User: The target is SaeR, a DNA-binding response regulator from Bacillota.

Target sequence: MDKNKRETLVNGKRIDLTIKEFDLLWLLASENKRVFSKSELLERVWGYEYDGDANTINVHIFHLREKLQVSDDVPVFIKTVWGLGYKFEMEVTE

Starting nanobody, numbered sequentially like the target: QVQLQESGGGLVQAGGSLRLSCAASGTISSINIVGWYRQAPGKERELVAGIISSSILTYADSVKSRFTISRDNAKNTVYLQMNSLKPEDTAVYYCAAILRSSSGYTYWGQGTQVTVSS

Predicted starting complex, target first:
């Protein structure tokens, strides 16, 4: 097993994230409310030299959202910003 | 500025347990990500366990089922309960935090030594 594989729990419930799904989650969450373009996410998670299918981000976001939604009362953490990209959003106390 | 102070490290026999604490002070009204990293001599620092928000926990595969990360928001303290310790868990353990600011800066503690003897 790859030593970089991660066990992830959402509200105590185990989910299985691929390495790319985890890296995507971690990046998005590290800059709360920051909108990342699809190209930026590709570059940061897949690397500068990535030349594969541009739809890769949409597919990974879809699977990540689905896996994070372990029950109906879990907030939607990853949000689409129409025309711009994706962001992670959680409640912020100022 | 945020200041992080680790405590709870020490020497323990294999199979034993330790609980690490990371107290945060300063401007810390909310923490977006908090985690424990470790670095053994001659090795790169690795993420051992992390909390995103209050509901998403992550663990390195090497420590799953043995380590539990938790957070007490009222005390601004993060804990790492380490059970069934092995000699390969020997390392300096660092607390790290990323605040809810849009900057993404990572703040680091000074580290606490954990040594697991056979």

Advisor: All structures and outcomes here are computed predictions about the binding interface, not measurements.

User: What happens if the binder changes tyrosine 59 to methionine, serine 101 to tyrosine and serine 102 to glycine?

Advisor: The variant is predicted to diminish binding. In CDR2, Tyr59 paired backbones with the target's Glu7 and lay against Leu9. The binder now docks differently, with Met59 only grazing the target's Ile19, so losing that strand pairing may be the cost.

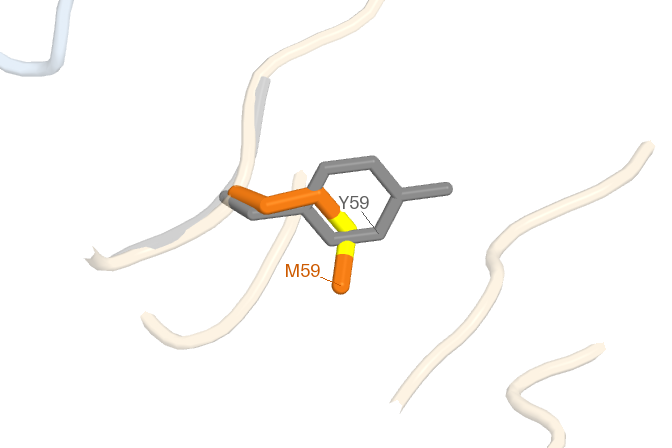
Binder tyrosine 59 to methionine, overlaid on the new pose, with old side chains gray, new ones orange and target residues blue, though none is close enough to appear here. Dashes in these pictures mark polar contacts in a single prediction; the text counts only contacts that most of the models share.

User: What about threonine 58 to serine, serine 103 to aspartate and glycine 104 to methionine?

Advisor: Together they are predicted to be deleterious. Ser58 still meets the target's Phe22, but hydrogen-bonds to Arg6 instead of the Glu7 backbone. In CDR3, Asp103 makes no lasting contact, and Met104's new packing on the target's Glu31 and Asn32 apparently cannot compensate.

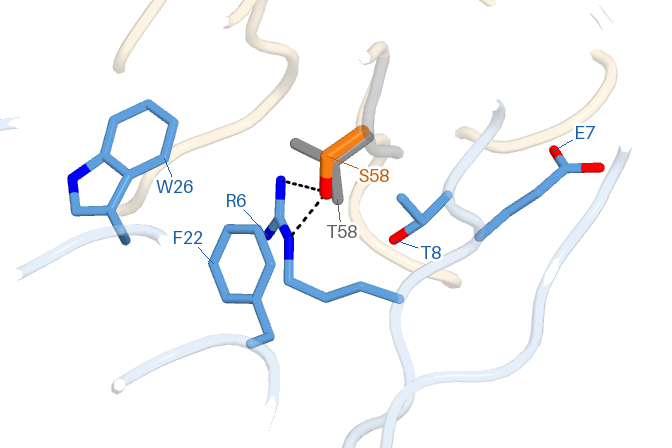
Threonine 58 to serine, beside target Arg6, Glu7 and Phe22.

User: And serine 30 to phenylalanine, asparagine 32 to proline and serine 103 to arginine?

Advisor: By the model, this variant is less likely to bind. In CDR1, proline cannot donate the hydrogen bond that the binder's Asn32 gave the target's Ala29 backbone, and rests on Met90 instead. Phe30 and Arg103 add almost no contact.

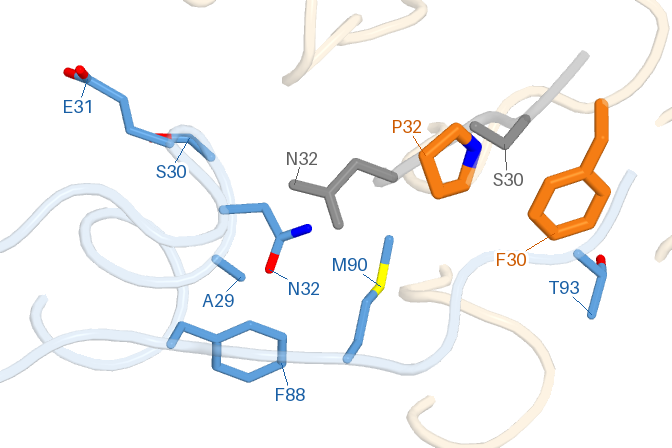
Asparagine 32 to proline and serine 30 to phenylalanine, near target Ala29, Met90 and Thr93.

User: How about isoleucine 31 to leucine, asparagine 32 to serine and serine 53 to threonine?

Advisor: These are predicted to boost binding, and the variant becomes the incumbent. Ser53 touched only the target's Met90, whereas Thr53, with its extra methyl, also reaches Phe77 and Phe88. That hydrophobic fit is a plausible cause, though not isolated. Leu31 and Ser32 make no stable contacts, so the old bond to the target's Ala29 seems dispensable.

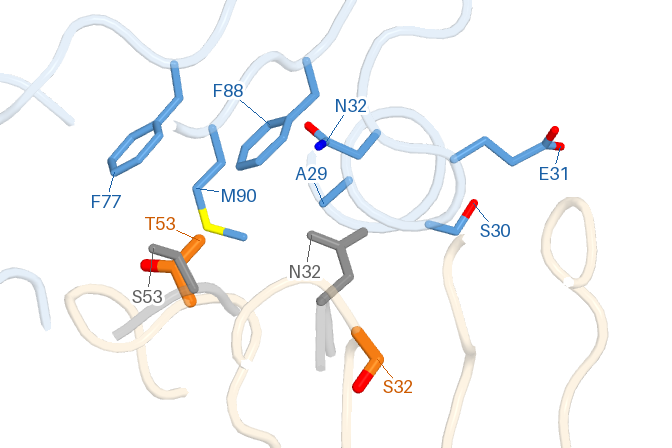
Serine 53 to threonine and asparagine 32 to serine, with target Ala29, Phe77, Phe88 and Met90.

User: What do serine 55 to tryptophan, isoleucine 56 to valine and threonine 58 to isoleucine do?

Advisor: The predicted effect is deleterious. Trp55 gains packing around the target's Pro75 and Phe77 but loses serine's side-chain bond to Asn11, while Val56 moves from Phe77 to Val10. Ile58 lacks the hydroxyl for bonding to the target's Arg6 and Glu7, and framework Leu47 also lets go of Arg6. Extra hydrophobic surface seems a poor trade for these bonds.

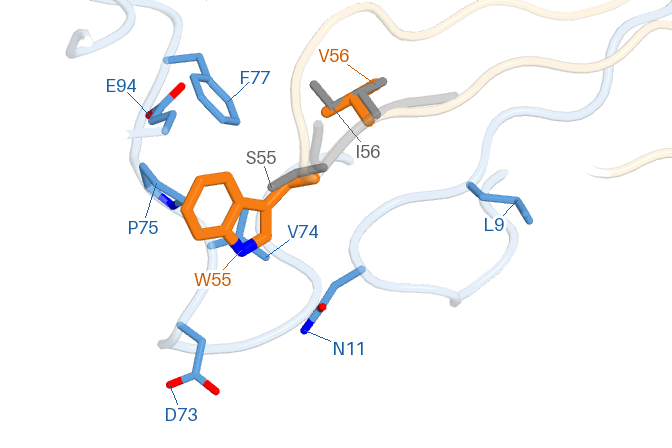
Serine 55 to tryptophan and isoleucine 56 to valine, near target Asn11, Pro75 and Phe77.

User: Then isoleucine 52 to alanine, serine 55 to glycine and tyrosine 59 to leucine?

Advisor: Predicted binding falls sharply, and the model cannot place the binder reliably. Ile52 covered the target's Leu25 and Trp26, while Ser55 and Tyr59 bonded to Asn11 and Glu7. Smaller side chains and a flexible glycine may loosen all of CDR2.

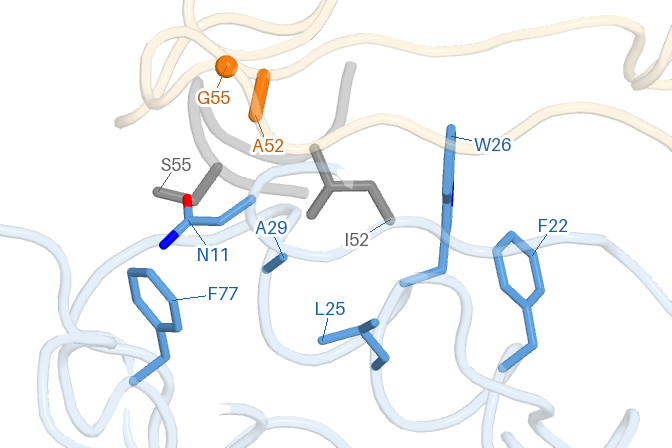
Serine 55 to glycine and isoleucine 52 to alanine, overlaid on the incumbent's pose near target Asn11, Leu25 and Trp26.

User: What of leucine 57 to valine, isoleucine 98 to arginine and serine 103 to tyrosine?

Advisor: This combination is predicted to diminish binding. Val57 keeps the backbone bond to the target's Leu9 and adds packing there, Arg98 adds a hydrogen bond to the target's Ser30, and Tyr103 merely brushes Glu31. Although Thr53 leaves the target's Phe88, the contacts offer no clear explanation.

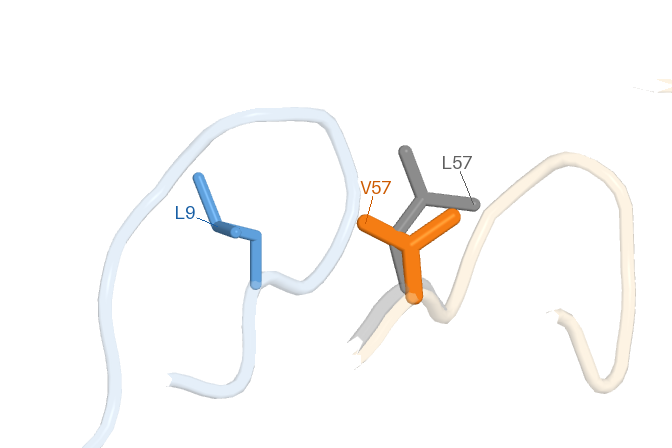
Leucine 57 to valine, beside target Leu9.

User: Suppose we take isoleucine 52 to leucine, tyrosine 59 to arginine and serine 103 to valine?

Advisor: The model finds that much less likely to bind. The pose shifts, Leu52 loses the target's Trp26 and only skims Leu25, and Arg59 no longer pairs with Glu7. Val103 stays peripheral. Isoleucine's branching may matter, though the change at 59 could equally be responsible.

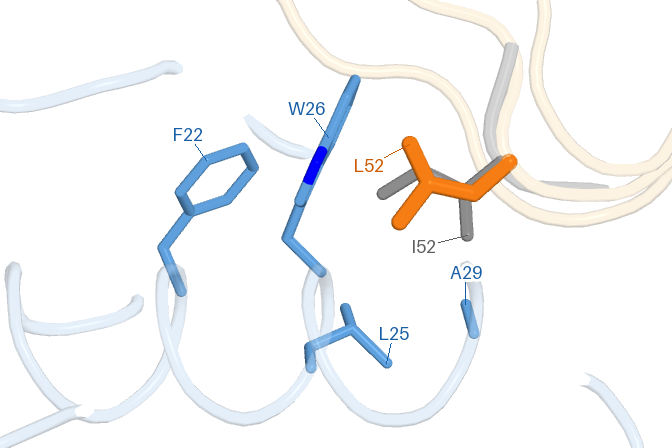
Isoleucine 52 to leucine, facing target Leu25 and Trp26.

User: And serine 29 to leucine, serine 54 to lysine and tyrosine 105 to serine?

Advisor: The variant is predicted to be beneficial and takes over as incumbent. Ser54 had no regular partner, but Lys54 lies against the target's Glu94, where a long, positive side chain should be welcome. Positions 29 and 105 stay off the interface. Meanwhile, the binder's Arg100 gains a bond to the target's Ala29 backbone and packing on Asn32 and Met90.

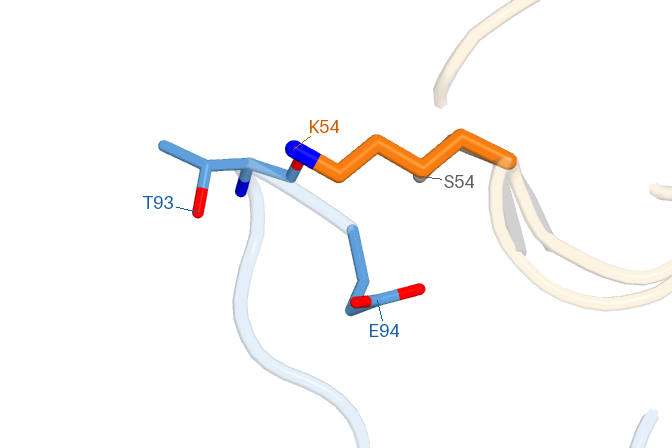
Serine 54 to lysine, beside target Thr93 and Glu94.

User: What about isoleucine 52 to lysine, threonine 53 to isoleucine and serine 55 to phenylalanine?

Advisor: They are predicted to be strongly deleterious, leaving no dependable pose. Lysine would put a charge against the target's hydrophobic Leu25 and Trp26, and Phe55 cannot make serine's side-chain bonds to Asn11 and Glu94. Ile53's own effect cannot be separated out.

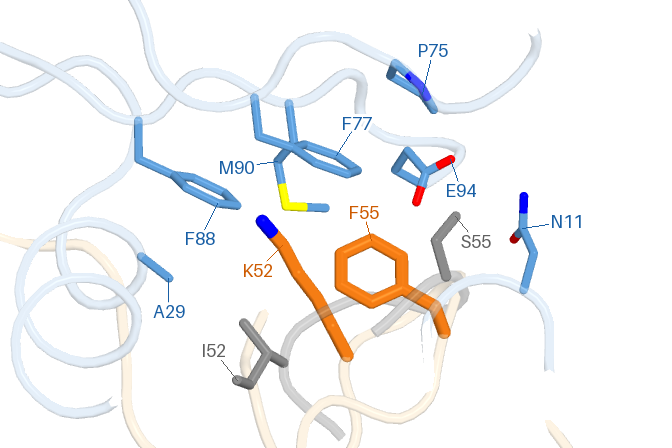
Serine 55 to phenylalanine and isoleucine 52 to lysine, overlaid on the incumbent's pose near target Asn11, Phe77 and Glu94.

User: What does lysine 54 to serine do alone?

Advisor: It is predicted to diminish binding. Position 54 loses the target's Glu94, although Thr53 regains Met90. This single substitution supports the lysine's share in the earlier gain.

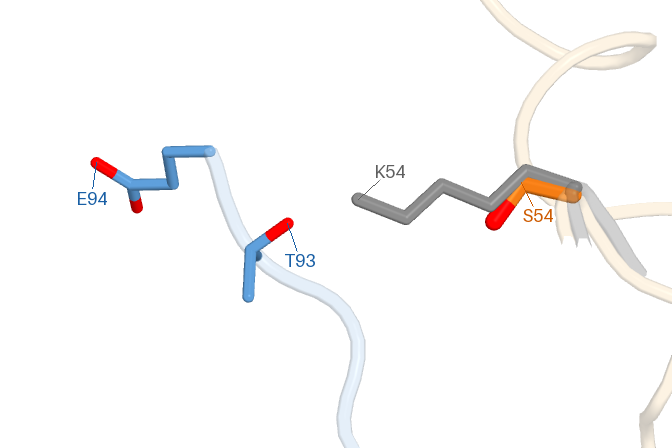
Lysine 54 to serine, beside target Thr93 and Glu94.

User: And lysine 54 to serine with valine 34 to methionine and serine 101 to threonine?

Advisor: That is also less likely to bind, by the model. The contact with the target's Glu94 disappears again, and nothing replaces it: Met34 stays clear, and Thr101, like serine, only grazes the target's Ser30 and Glu31.

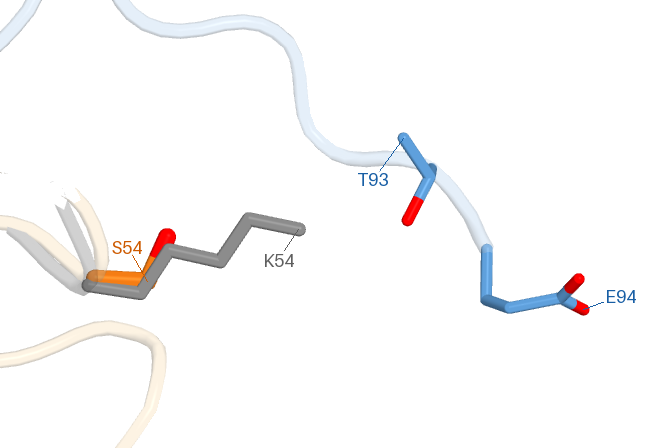
Lysine 54 to serine in this variant, near target Thr93 and Glu94.

User: How about isoleucine 33 to leucine, lysine 54 to serine and threonine 58 to glycine?

Advisor: A large loss of binding is predicted, with no convincing pose. Ile33 sat on the target's Trp26, Ala29 and Ser30, and Thr58 engaged Arg6, Glu7 and Phe22. Since Ser54 alone costs less, disturbing one or both of these anchors probably deepens the loss.

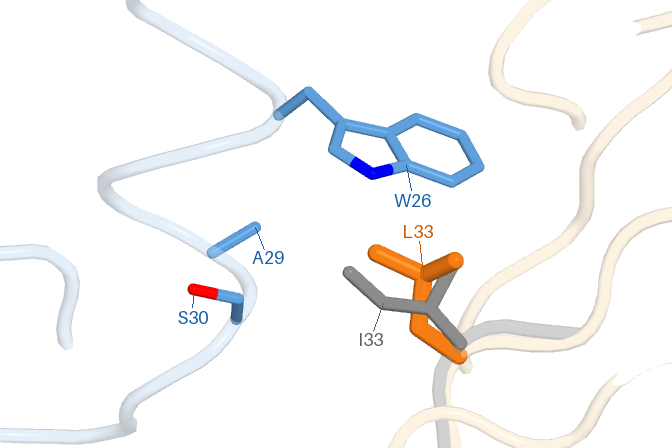
Isoleucine 33 to leucine, overlaid on the incumbent's pose by target Trp26, Ala29 and Ser30.

User: What follows from leucine 57 to aspartate, arginine 100 to tryptophan and serine 102 to arginine?

Advisor: The model rates these as highly deleterious. In a shifted pose, Asp57 abandons the target's Leu9 to pair with Ile15 and Leu17, forming a salt bridge with Arg14 but approaching the like-charged Asp16. Trp100 finds hydrophobic partners yet loses the bond to the target's Ala29, and Arg102 finds none. The new contacts seem not to repay the displaced strand.

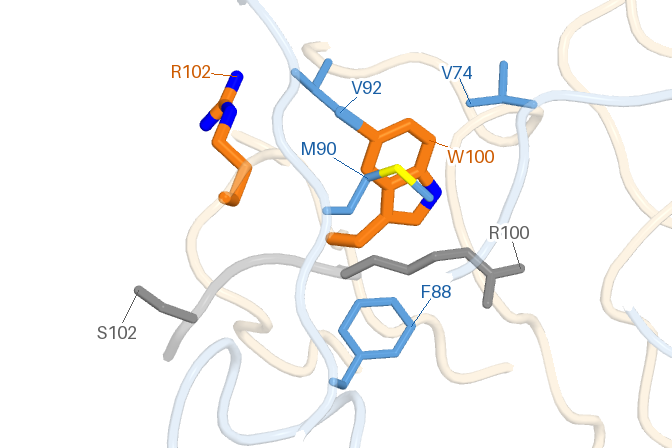
Arginine 100 to tryptophan and serine 102 to arginine, overlaid on the new pose near target Phe88, Met90 and Val92.

User: And valine 34 to methionine, threonine 53 to serine and lysine 54 to serine?

Advisor: These are predicted to diminish binding greatly. Ser53 trades the target's Phe77 and Phe88 for Met90, Ser54 loses Glu94, and Arg100 releases Ala29 and Met90. Met34 and Ser54 appeared earlier with a smaller penalty, which points toward threonine's missing methyl.

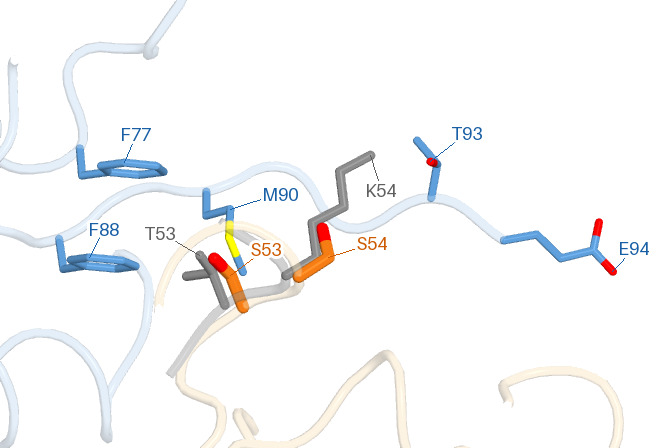
Threonine 53 to serine and lysine 54 to serine, with target Phe77, Phe88, Met90 and Glu94.

User: What about threonine 53 to serine, lysine 54 to serine and serine 55 to valine?

Advisor: This variant is far less likely to bind, by the model. It docks differently, with Ser53 and Ser54 by the target's Asp73 and Val55 pairing with Ile15 rather than Asn11. These positions may jointly hold CDR2 in register.

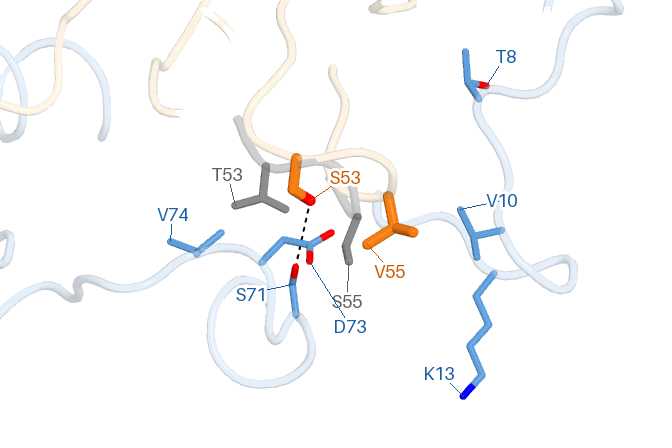
Serine 55 to valine and threonine 53 to serine, overlaid on the new pose near target Ser71 and Asp73.

User: And serine 101 to tryptophan alone?

Advisor: It is predicted to boost binding, giving a new incumbent. Serine hardly reached the target's Ser30 and Glu31, whereas tryptophan packs against Asn32, Met90 and Val92, and the binder's Arg100 gains a backbone bond to that Asn32. The broad ring probably helps by covering this partly hydrophobic patch.

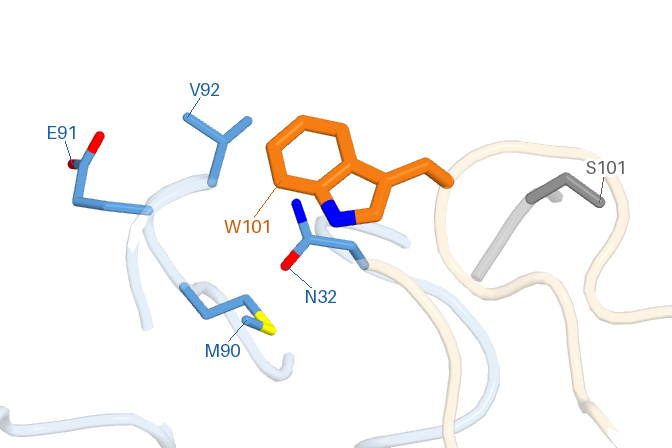
Serine 101 to tryptophan, overlaid on the new pose with target Asn32, Met90 and Val92.

User: Which design is best overall, and what does this target want?

Advisor: The last variant is best, with a confidently modelled interface and far better predicted binding than the start. It carries Leu29, Leu31, Ser32, Thr53, Lys54, Trp101 and Ser105.

Final sequence: QVQLQESGGGLVQAGGSLRLSCAASGTILSLSIVGWYRQAPGKERELVAGIITKSILTYADSVKSRFTISRDNAKNTVYLQMNSLKPEDTAVYYCAAILRWSSGSTYWGQGTQVTVSS

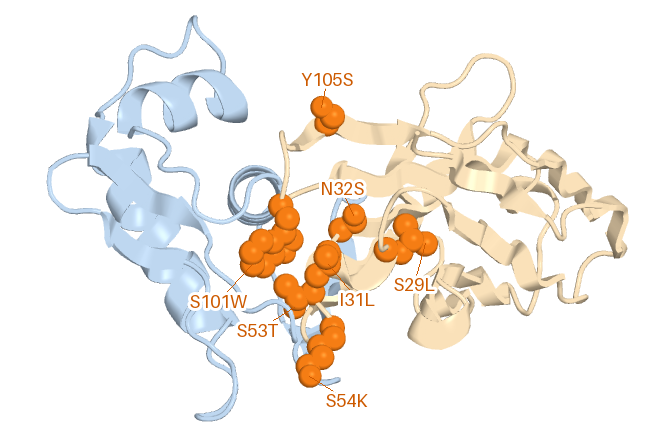
The final complex, target pale blue and binder pale orange, with side chains that differ from the start as orange spheres.

The predictions favor a CDR2 strand whose Ser55, Leu57 and Tyr59 pair backbones with the target's Asn11, Leu9 and Glu7, with small hydroxyl-bearing side chains at 55 and 58. They favor hydrophobic Ile33, Leu47 and Ile52 around the target's Trp26, threonine at 53 against Phe77 and Phe88, and lysine at 54 beside Glu94. In CDR3, they favor Arg100 bonding to the target's Ala29 and Asn32, and a large aromatic, tryptophan, at 101 over Met90 and Val92.

Only Lys54 and Trp101 are tested singly. With that caveat, the predictions argue against shrinking, reshaping or charging Ile52, removing the hydroxyls at 55 and 58, replacing Tyr59, or gaining contacts at the expense of the strand's register.